Q: What are the two sequences?

A: The target is the bacterial UPF0102 protein BGO01_10970: MSRRPGTDAEDQAARYLTQLGYTLVTRRFKAQKGEIDLVALDGDTLVFVEVKERLTGFSPEEAVGSRKVSRLISASQEYINKMEEYSRAVRFDVIAIDRDGLRHHIGSIEP

The starting design is a 91-residue minibinder: MSEEEERERREEEAMEVLFRLVEAIEEGAPLEEVEAVIREMEAFPEEQQRFARRVFHGLLVKRGLLPSSGFISGPRELYRLAREAWERARR

Computed backbone of the complex, before any changes:
Amino acid sequence: MSRRPGTDAEDQAARYLTQLGYTLVTRRFKAQKGEIDLVALDGDTLVFVEVKERLTGFSPEEAVGSRKVSRLISASQEYINKMEEYSRAVRFDVIAIDRDGLRHHIGSIEP
Amino acid sequence: MSEEEERERREEEAMEVLFRLVEAIEEGAPLEEVEAVIREMEAFPEEQQRFARRVFHGLLVKRGLLPSSGFISGPRELYRLAREAWERARR
């Protein structure tokens, strides 16, 4: 039985955020122009989380092209409209996972 | 370039300006420098400015520079929030 890398990493990120006291609201929100890996609440702040995984020696922070940032923004706006979340502050986090561990980049939208 | 690609590029540029604004505040830059970055943000379309203000607020809440309650959206709110955070960062 083989594991799919993205699924395992998202589960690990979700457990990590829950241990930090975040409330997980949605996983794998599919928008017309992108997908959001995790949506959570950090107190009153709505947090959109991207999970990056590298199973090789490469750093997860060396992610693919800048197009991901605009797609994440578009997907988050779609989420906001659909769920009518018009009053909360918004934040974008990145969780990077590799063989060395998990790193949480709070308030970071990488290129 | 398509209109969609141009819109995506402007969204990324607005986020880059936003992060520079947060960095300037955290590093204790002179108020004049903070105000200059705010003027850069004001050059973007209003919808992009509005979204950026929500993200700006969330970033500063996490840093303890602004309270999490009471988000108020408006063109003058970016300056007010930035000024408040700047004053708190200096303490």

Q: Where does the binder sit?

A: Its first and third helices cover a target helix bearing S70, I73, Q77 and I80, a strand bearing V90, R91 and F92, and neighbouring loops. All structures and binding outcomes here are computed, not measured. Each variant is compared with the parent sequence, the best design so far.

Q: What does E to R at position 8 do?

A: It is predicted to weaken binding greatly. E8, in the binder's first helix, rests against target S70; with arginine, no reliable complex emerges. The reversed charge may be repelled by nearby target arginines.

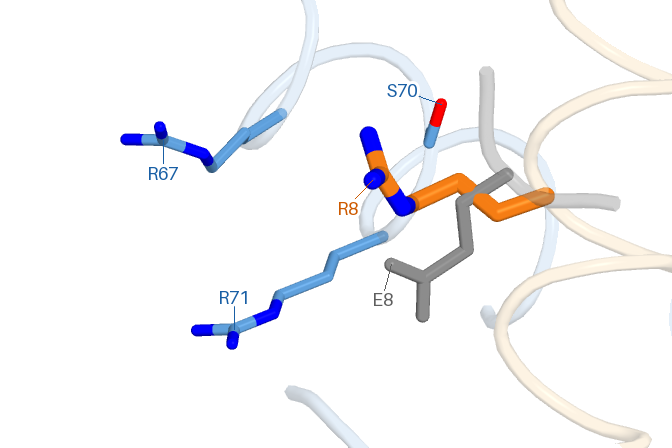
E to R at position 8 near target R67, S70 and R71, with the old side chain gray, the new orange and target residues blue. Throughout, dashed lines are the polar contacts of just the one model drawn; a bond that most other predictions lack is treated as absent in the text.

Q: And F to Q at position 51?

A: This variant is predicted to bind worse. F51, in the third helix, nestles among target I73, Q77, I80, V90 and F92. Polar glutamine probably fills this largely hydrophobic patch poorly, and the binder's placement becomes uncertain.

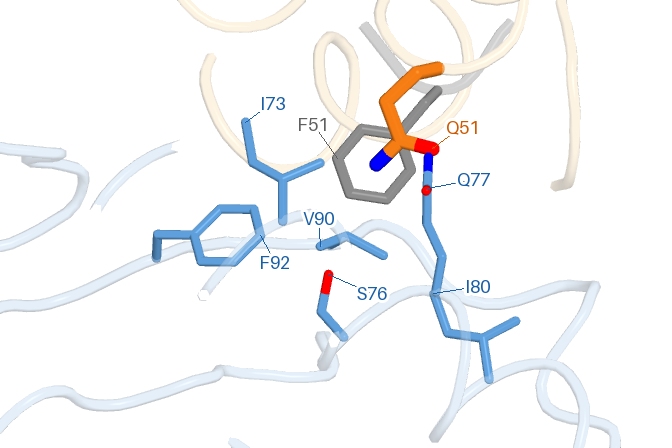
F to Q at position 51, overlaid on the parent pose, near target I73, I80 and F92.

Q: What about R to Y at position 54?

A: The swap is expected to reduce affinity. R54, also in the third helix, hydrogen-bonds to the backbone of target E85, R88 and V90 and lies against Y86 and V90. Tyrosine yields no dependable pose, perhaps because a rigid ring cannot reach into that loop as a flexible, positive side chain can.

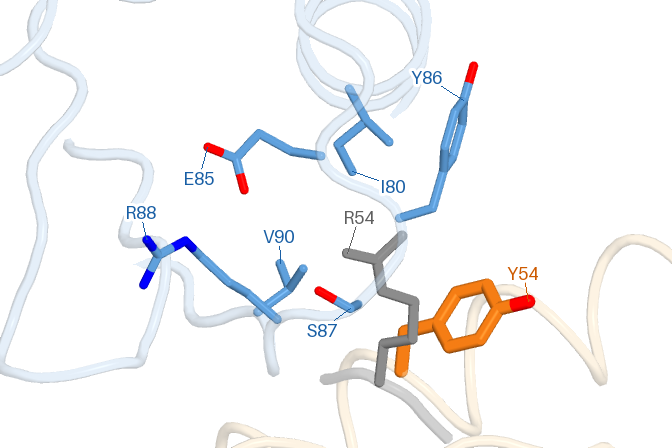
R to Y at position 54, overlaid on the parent pose, beside target E85, Y86 and R88.

Q: F to L at position 19, with V to K at position 55?

A: Together they are predicted to be very harmful. Binder F19, in the first helix, touches target I109, while V55, in the third, touches V90. Shrinking one and charging the other could each spoil hydrophobic packing, but no trustworthy pose shows which matters.

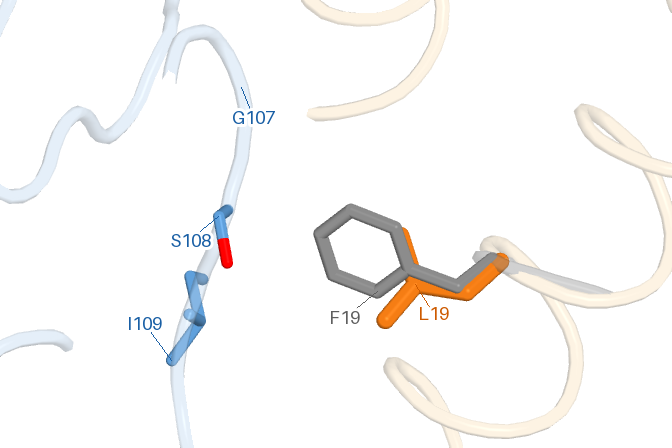
F to L at position 19, overlaid on the parent pose, near target G107 and I109.

Q: V to A at position 55, with F to L at position 71?

A: Much weaker binding is predicted. Binder V55 meets target V90, and F71, in a binder loop, meets target S87. Both replacements are smaller, so lost packing is plausible, though the new contacts cannot be resolved.

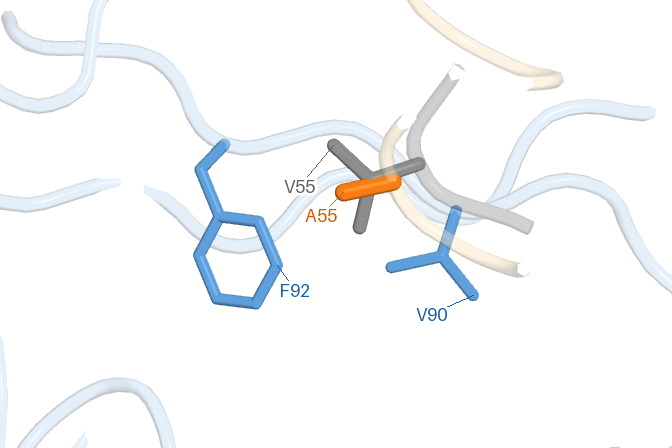
V to A at position 55, beside target V90 and F92.

Q: E to R at position 12, with I to V at position 38?

A: The pair is predicted to bind worse. E12, in the first helix, leans on target S70, whereas I38, in the second, has no steady target contact. The variant docks uncertainly; either charge reversal or altered packing within the binder could be responsible.

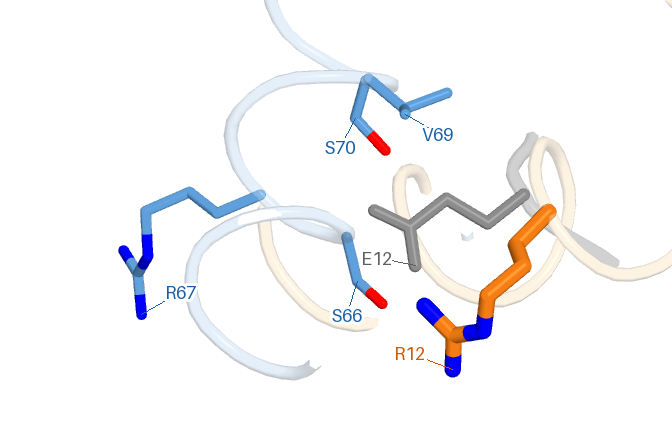
E to R at position 12, near target S66, R67 and S70.

Q: How does L to K at position 59 fare?

A: It is expected to reduce affinity sharply. L59, in the third helix, lies against target G107, and lysine leaves no convincing pose. Glycine's exposed backbone may be best covered by a close-fitting nonpolar group, and target R91 is near enough to disfavor positive charge.

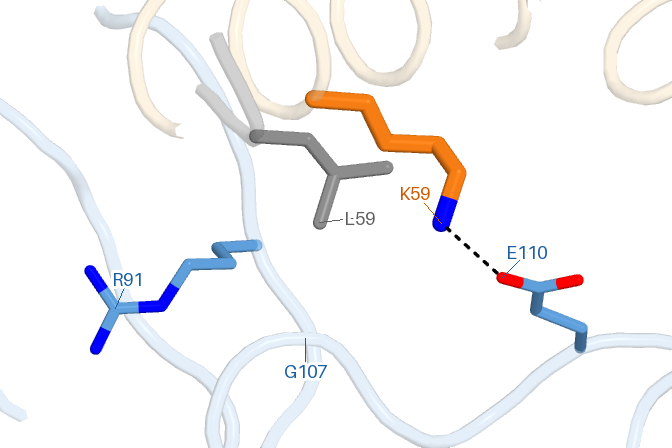
L to K at position 59, near target R91, G107 and E110.

Q: M to F at position 15, with V to N at position 55?

A: These swaps are predicted to weaken binding. Binder M15, in the first helix, contacts target I73, and V55 contacts V90. A stiff ring might crowd the former and a polar amide might mismatch the latter, but the modelled complex is too uncertain to tell.

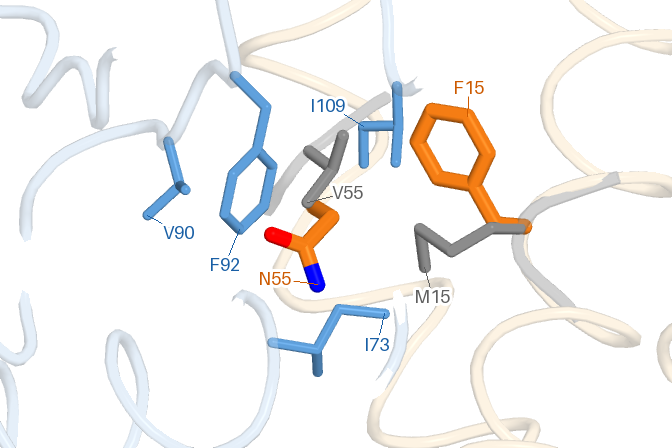
M to F at position 15 and V to N at position 55, overlaid on the parent pose, near target I73 and V90.

Q: E to Y at position 12, with S to K at position 68?

A: Lower affinity is expected. Binder E12 sits against target S70, while S68, in a loop, only grazes target D44. Lysine might in principle pair with that aspartate, but no reliable pose supports this, and neither swap is isolated.

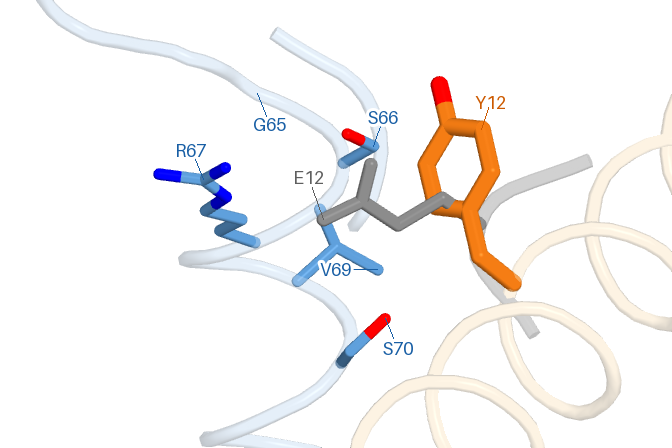
E to Y at position 12, near target S66, V69 and S70.

Q: V to T at position 55, with L to I at position 59?

A: The variant is predicted to bind far worse. The parent's residues cover target V90 and G107, respectively; the replacements have no settled placement. Threonine adds a hydroxyl and isoleucine moves a branch, so polarity or shape may matter here even when size is preserved.

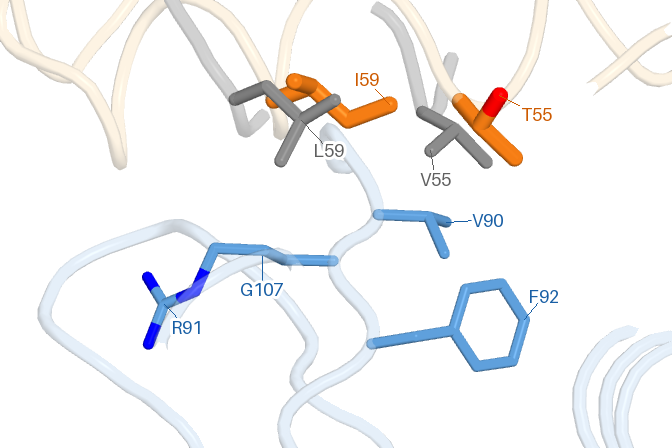
V to T at position 55 and L to I at position 59, overlaid on the parent pose, near target V90 and G107.

Q: F to R at position 51, with R to F at position 54?

A: This exchange is predicted to be very harmful, and it gives no credible complex. It presumably puts charge against target I73 and I80 while removing the side-chain hydrogen bonds to the target loop.

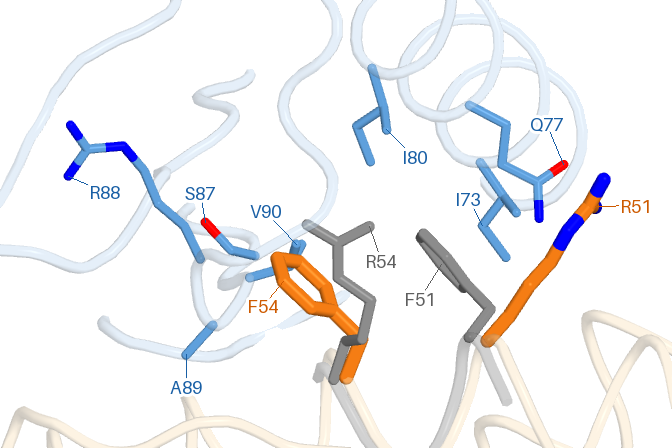
F to R at position 51 and R to F at position 54, overlaid on the parent pose, near target I73, I80 and R88.

Q: F to V at position 51, with R to K at position 54?

A: A large loss of affinity is predicted, with the binder's position unresolved. Valine may be too small for the patch around target I80 and F92. Lysine keeps a positive charge for the loop around target Y86, and its own effect cannot be separated.

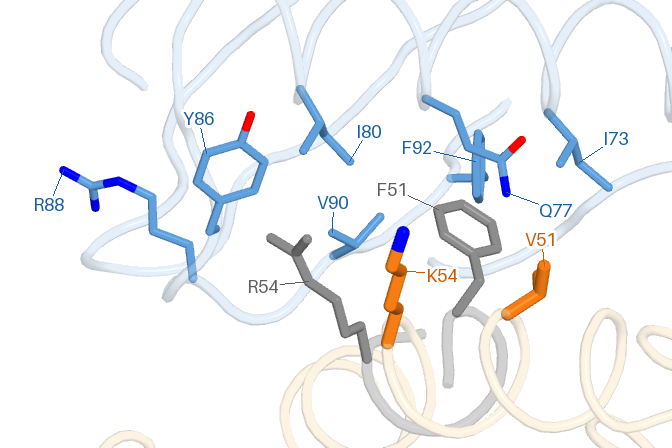
F to V at position 51 and R to K at position 54, overlaid on the parent pose, near target I80, Y86 and F92.

Q: What does E to Q at position 11 do?

A: It is predicted to strengthen binding greatly, and this variant becomes the parent sequence. Like E11, this first-helix glutamine lies against target I73, but it adds a hydrogen bond to Q77. A neutral amide, able to donate as well as accept, probably suits this partly hydrophobic spot. Binder E8 also trades its contact with target S70 for a hydrogen bond to S74.

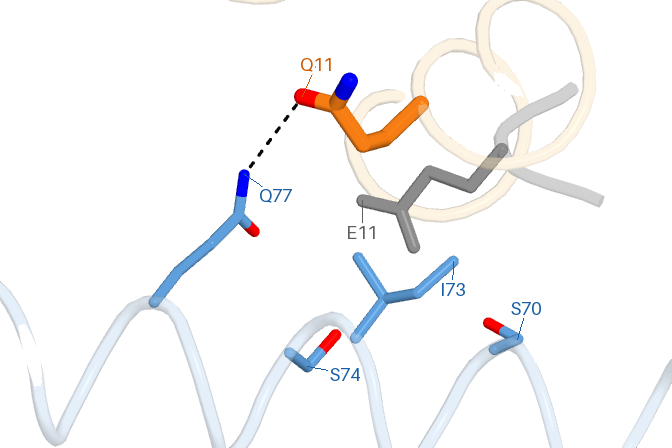
E to Q at position 11, beside target I73, S74 and Q77.

Q: And H to Y at position 57?

A: Binding is predicted to weaken. Both histidine and tyrosine, in the third helix, touch target A89, but binder E4 loses its salt bridge to target K33. The contacts do not explain that distant change.

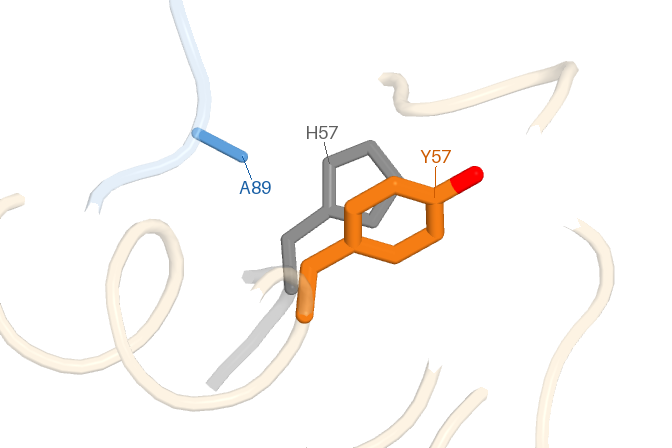
H to Y at position 57, beside target A89.

Q: What about R to Y at position 54 in this parent?

A: Here it is expected to reduce affinity severely. Binder R54 now touches target I80 as well as bonding to the loop backbone, and tyrosine again leaves the pose in doubt. A ring seems a poor substitute in either background.

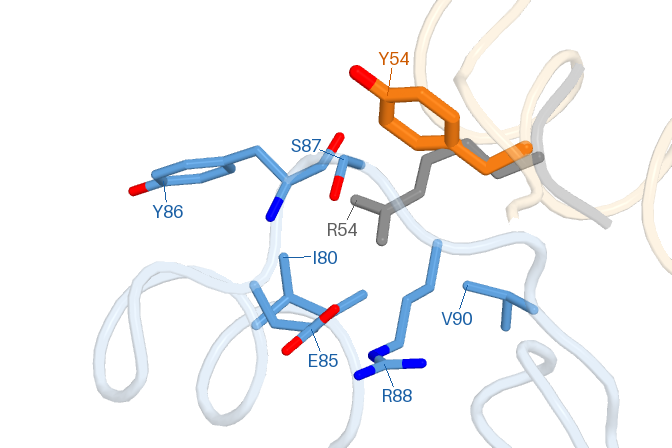
R to Y at position 54, overlaid on the parent pose, near target I80, E85 and R88.

Q: F to Y at position 19, with V to A at position 61?

A: The pair is predicted to be helpful, and both swaps are carried forward. Binder Y19 keeps the ring contact with target I109, while position 61, in the third helix, has no steady target contact before or after. The contacts leave the gain unexplained.

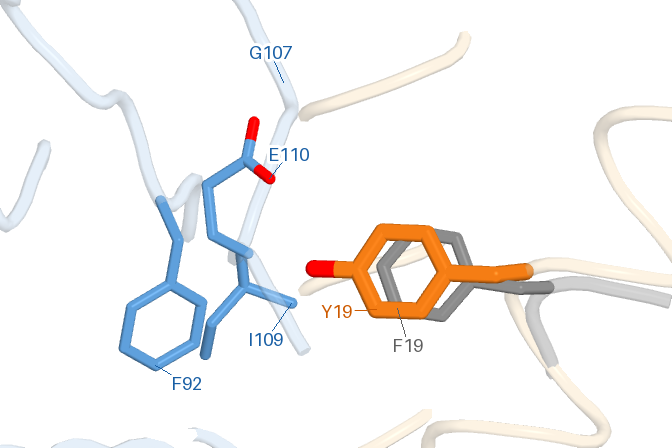
F to Y at position 19, near target F92, I109 and E110.

Q: E to L at position 12, with F to Y at position 51?

A: Far worse binding is predicted, with no dependable pose. In the parent, E12 meets target S70, and F51 meets Q77, I80 and F92. Burying a hydroxyl in that patch could be costly, but the leucine may also contribute.

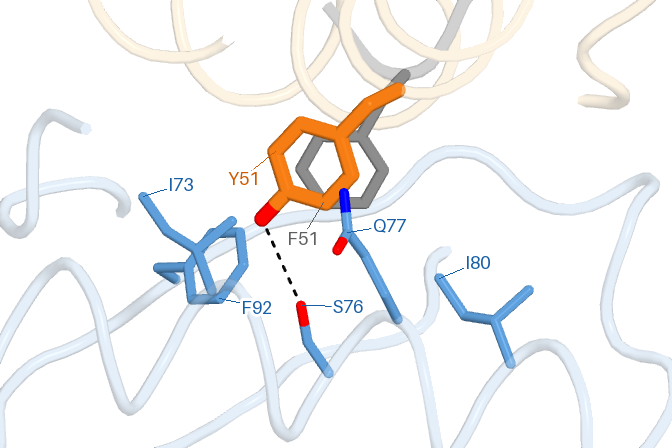
F to Y at position 51, near target Q77, I80 and F92.

Q: R to K at position 54, with H to K at position 57?

A: Together they are expected to enhance affinity, giving a new parent sequence. Binder K54 hydrogen-bonds to the backbone of target Y86 instead of E85 and R88, keeping its packing and the backbone bond to V90. K57 only brushes target A89. Binder F51 regains target I73, and E12 shifts from S70 to V69. The helices may seat better, though neither swap can take sole credit.

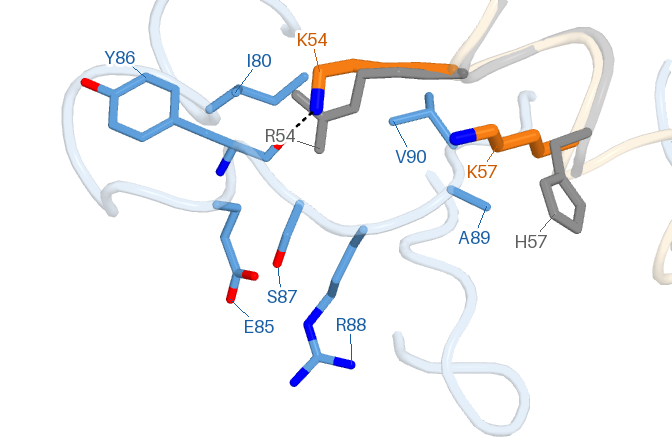
R to K at position 54 and H to K at position 57, near target Y86, A89 and V90.

Q: E to R at position 8, with K to M at position 62?

A: This combination is predicted to weaken binding drastically. Binder E8 by now forms a salt bridge with target K33 and a hydrogen bond with S74. K62, in the third helix, pairs with target D42 and lies against R91 and I106. The variant has no reliable pose; losing both salt bridges probably outweighs any relief of repulsion from R91.

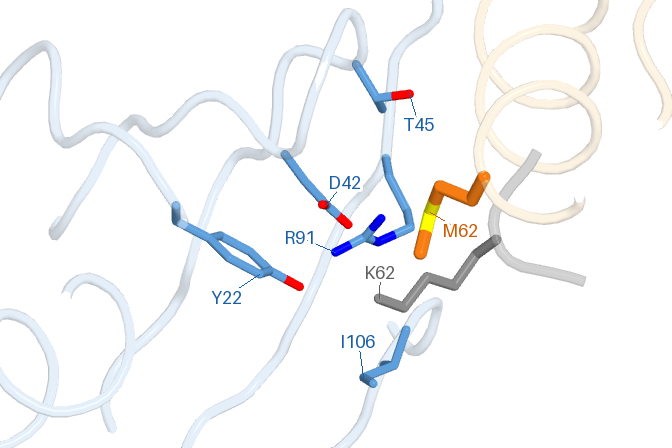
K to M at position 62, overlaid on the parent pose, near target D42, R91 and I106.

Q: Which design is best overall?

A: The one carrying Q11, Y19, K54, K57 and A61. It is predicted to bind far better than the start, with a confidently modelled interface: MSEEEERERRQEEAMEVLYRLVEAIEEGAPLEEVEAVIREMEAFPEEQQRFARKVFKGLLAKRGLLPSSGFISGPRELYRLAREAWERARR

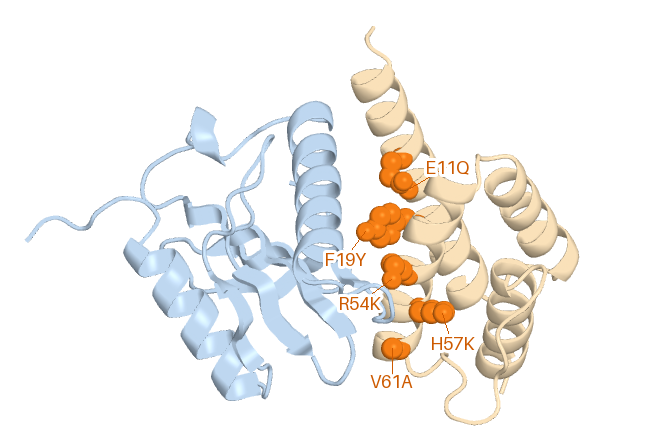
The final complex, with the target pale blue, the binder pale orange and the changed side chains as orange spheres.

Q: What does this target want from a binder?

A: The predictions favor a hydrophobic center: binder F51 against target I73, I80 and F92, with M15 on I73, V55 on V90, L59 on G107 and an aromatic ring at position 19 on I109. Around it, they favor neutral Q11 bonding to target Q77, a flexible positive side chain at position 54 for the loop backbone, E4 and E8 facing K33, and K62 facing D42.

They disfavor arginine at position 8, glutamine at 51, tyrosine at 54 or 57, and lysine at 59. Every variant altering position 12 or 55 is also predicted to bind worse, but always with a second swap, so the case for keeping those residues is less certain.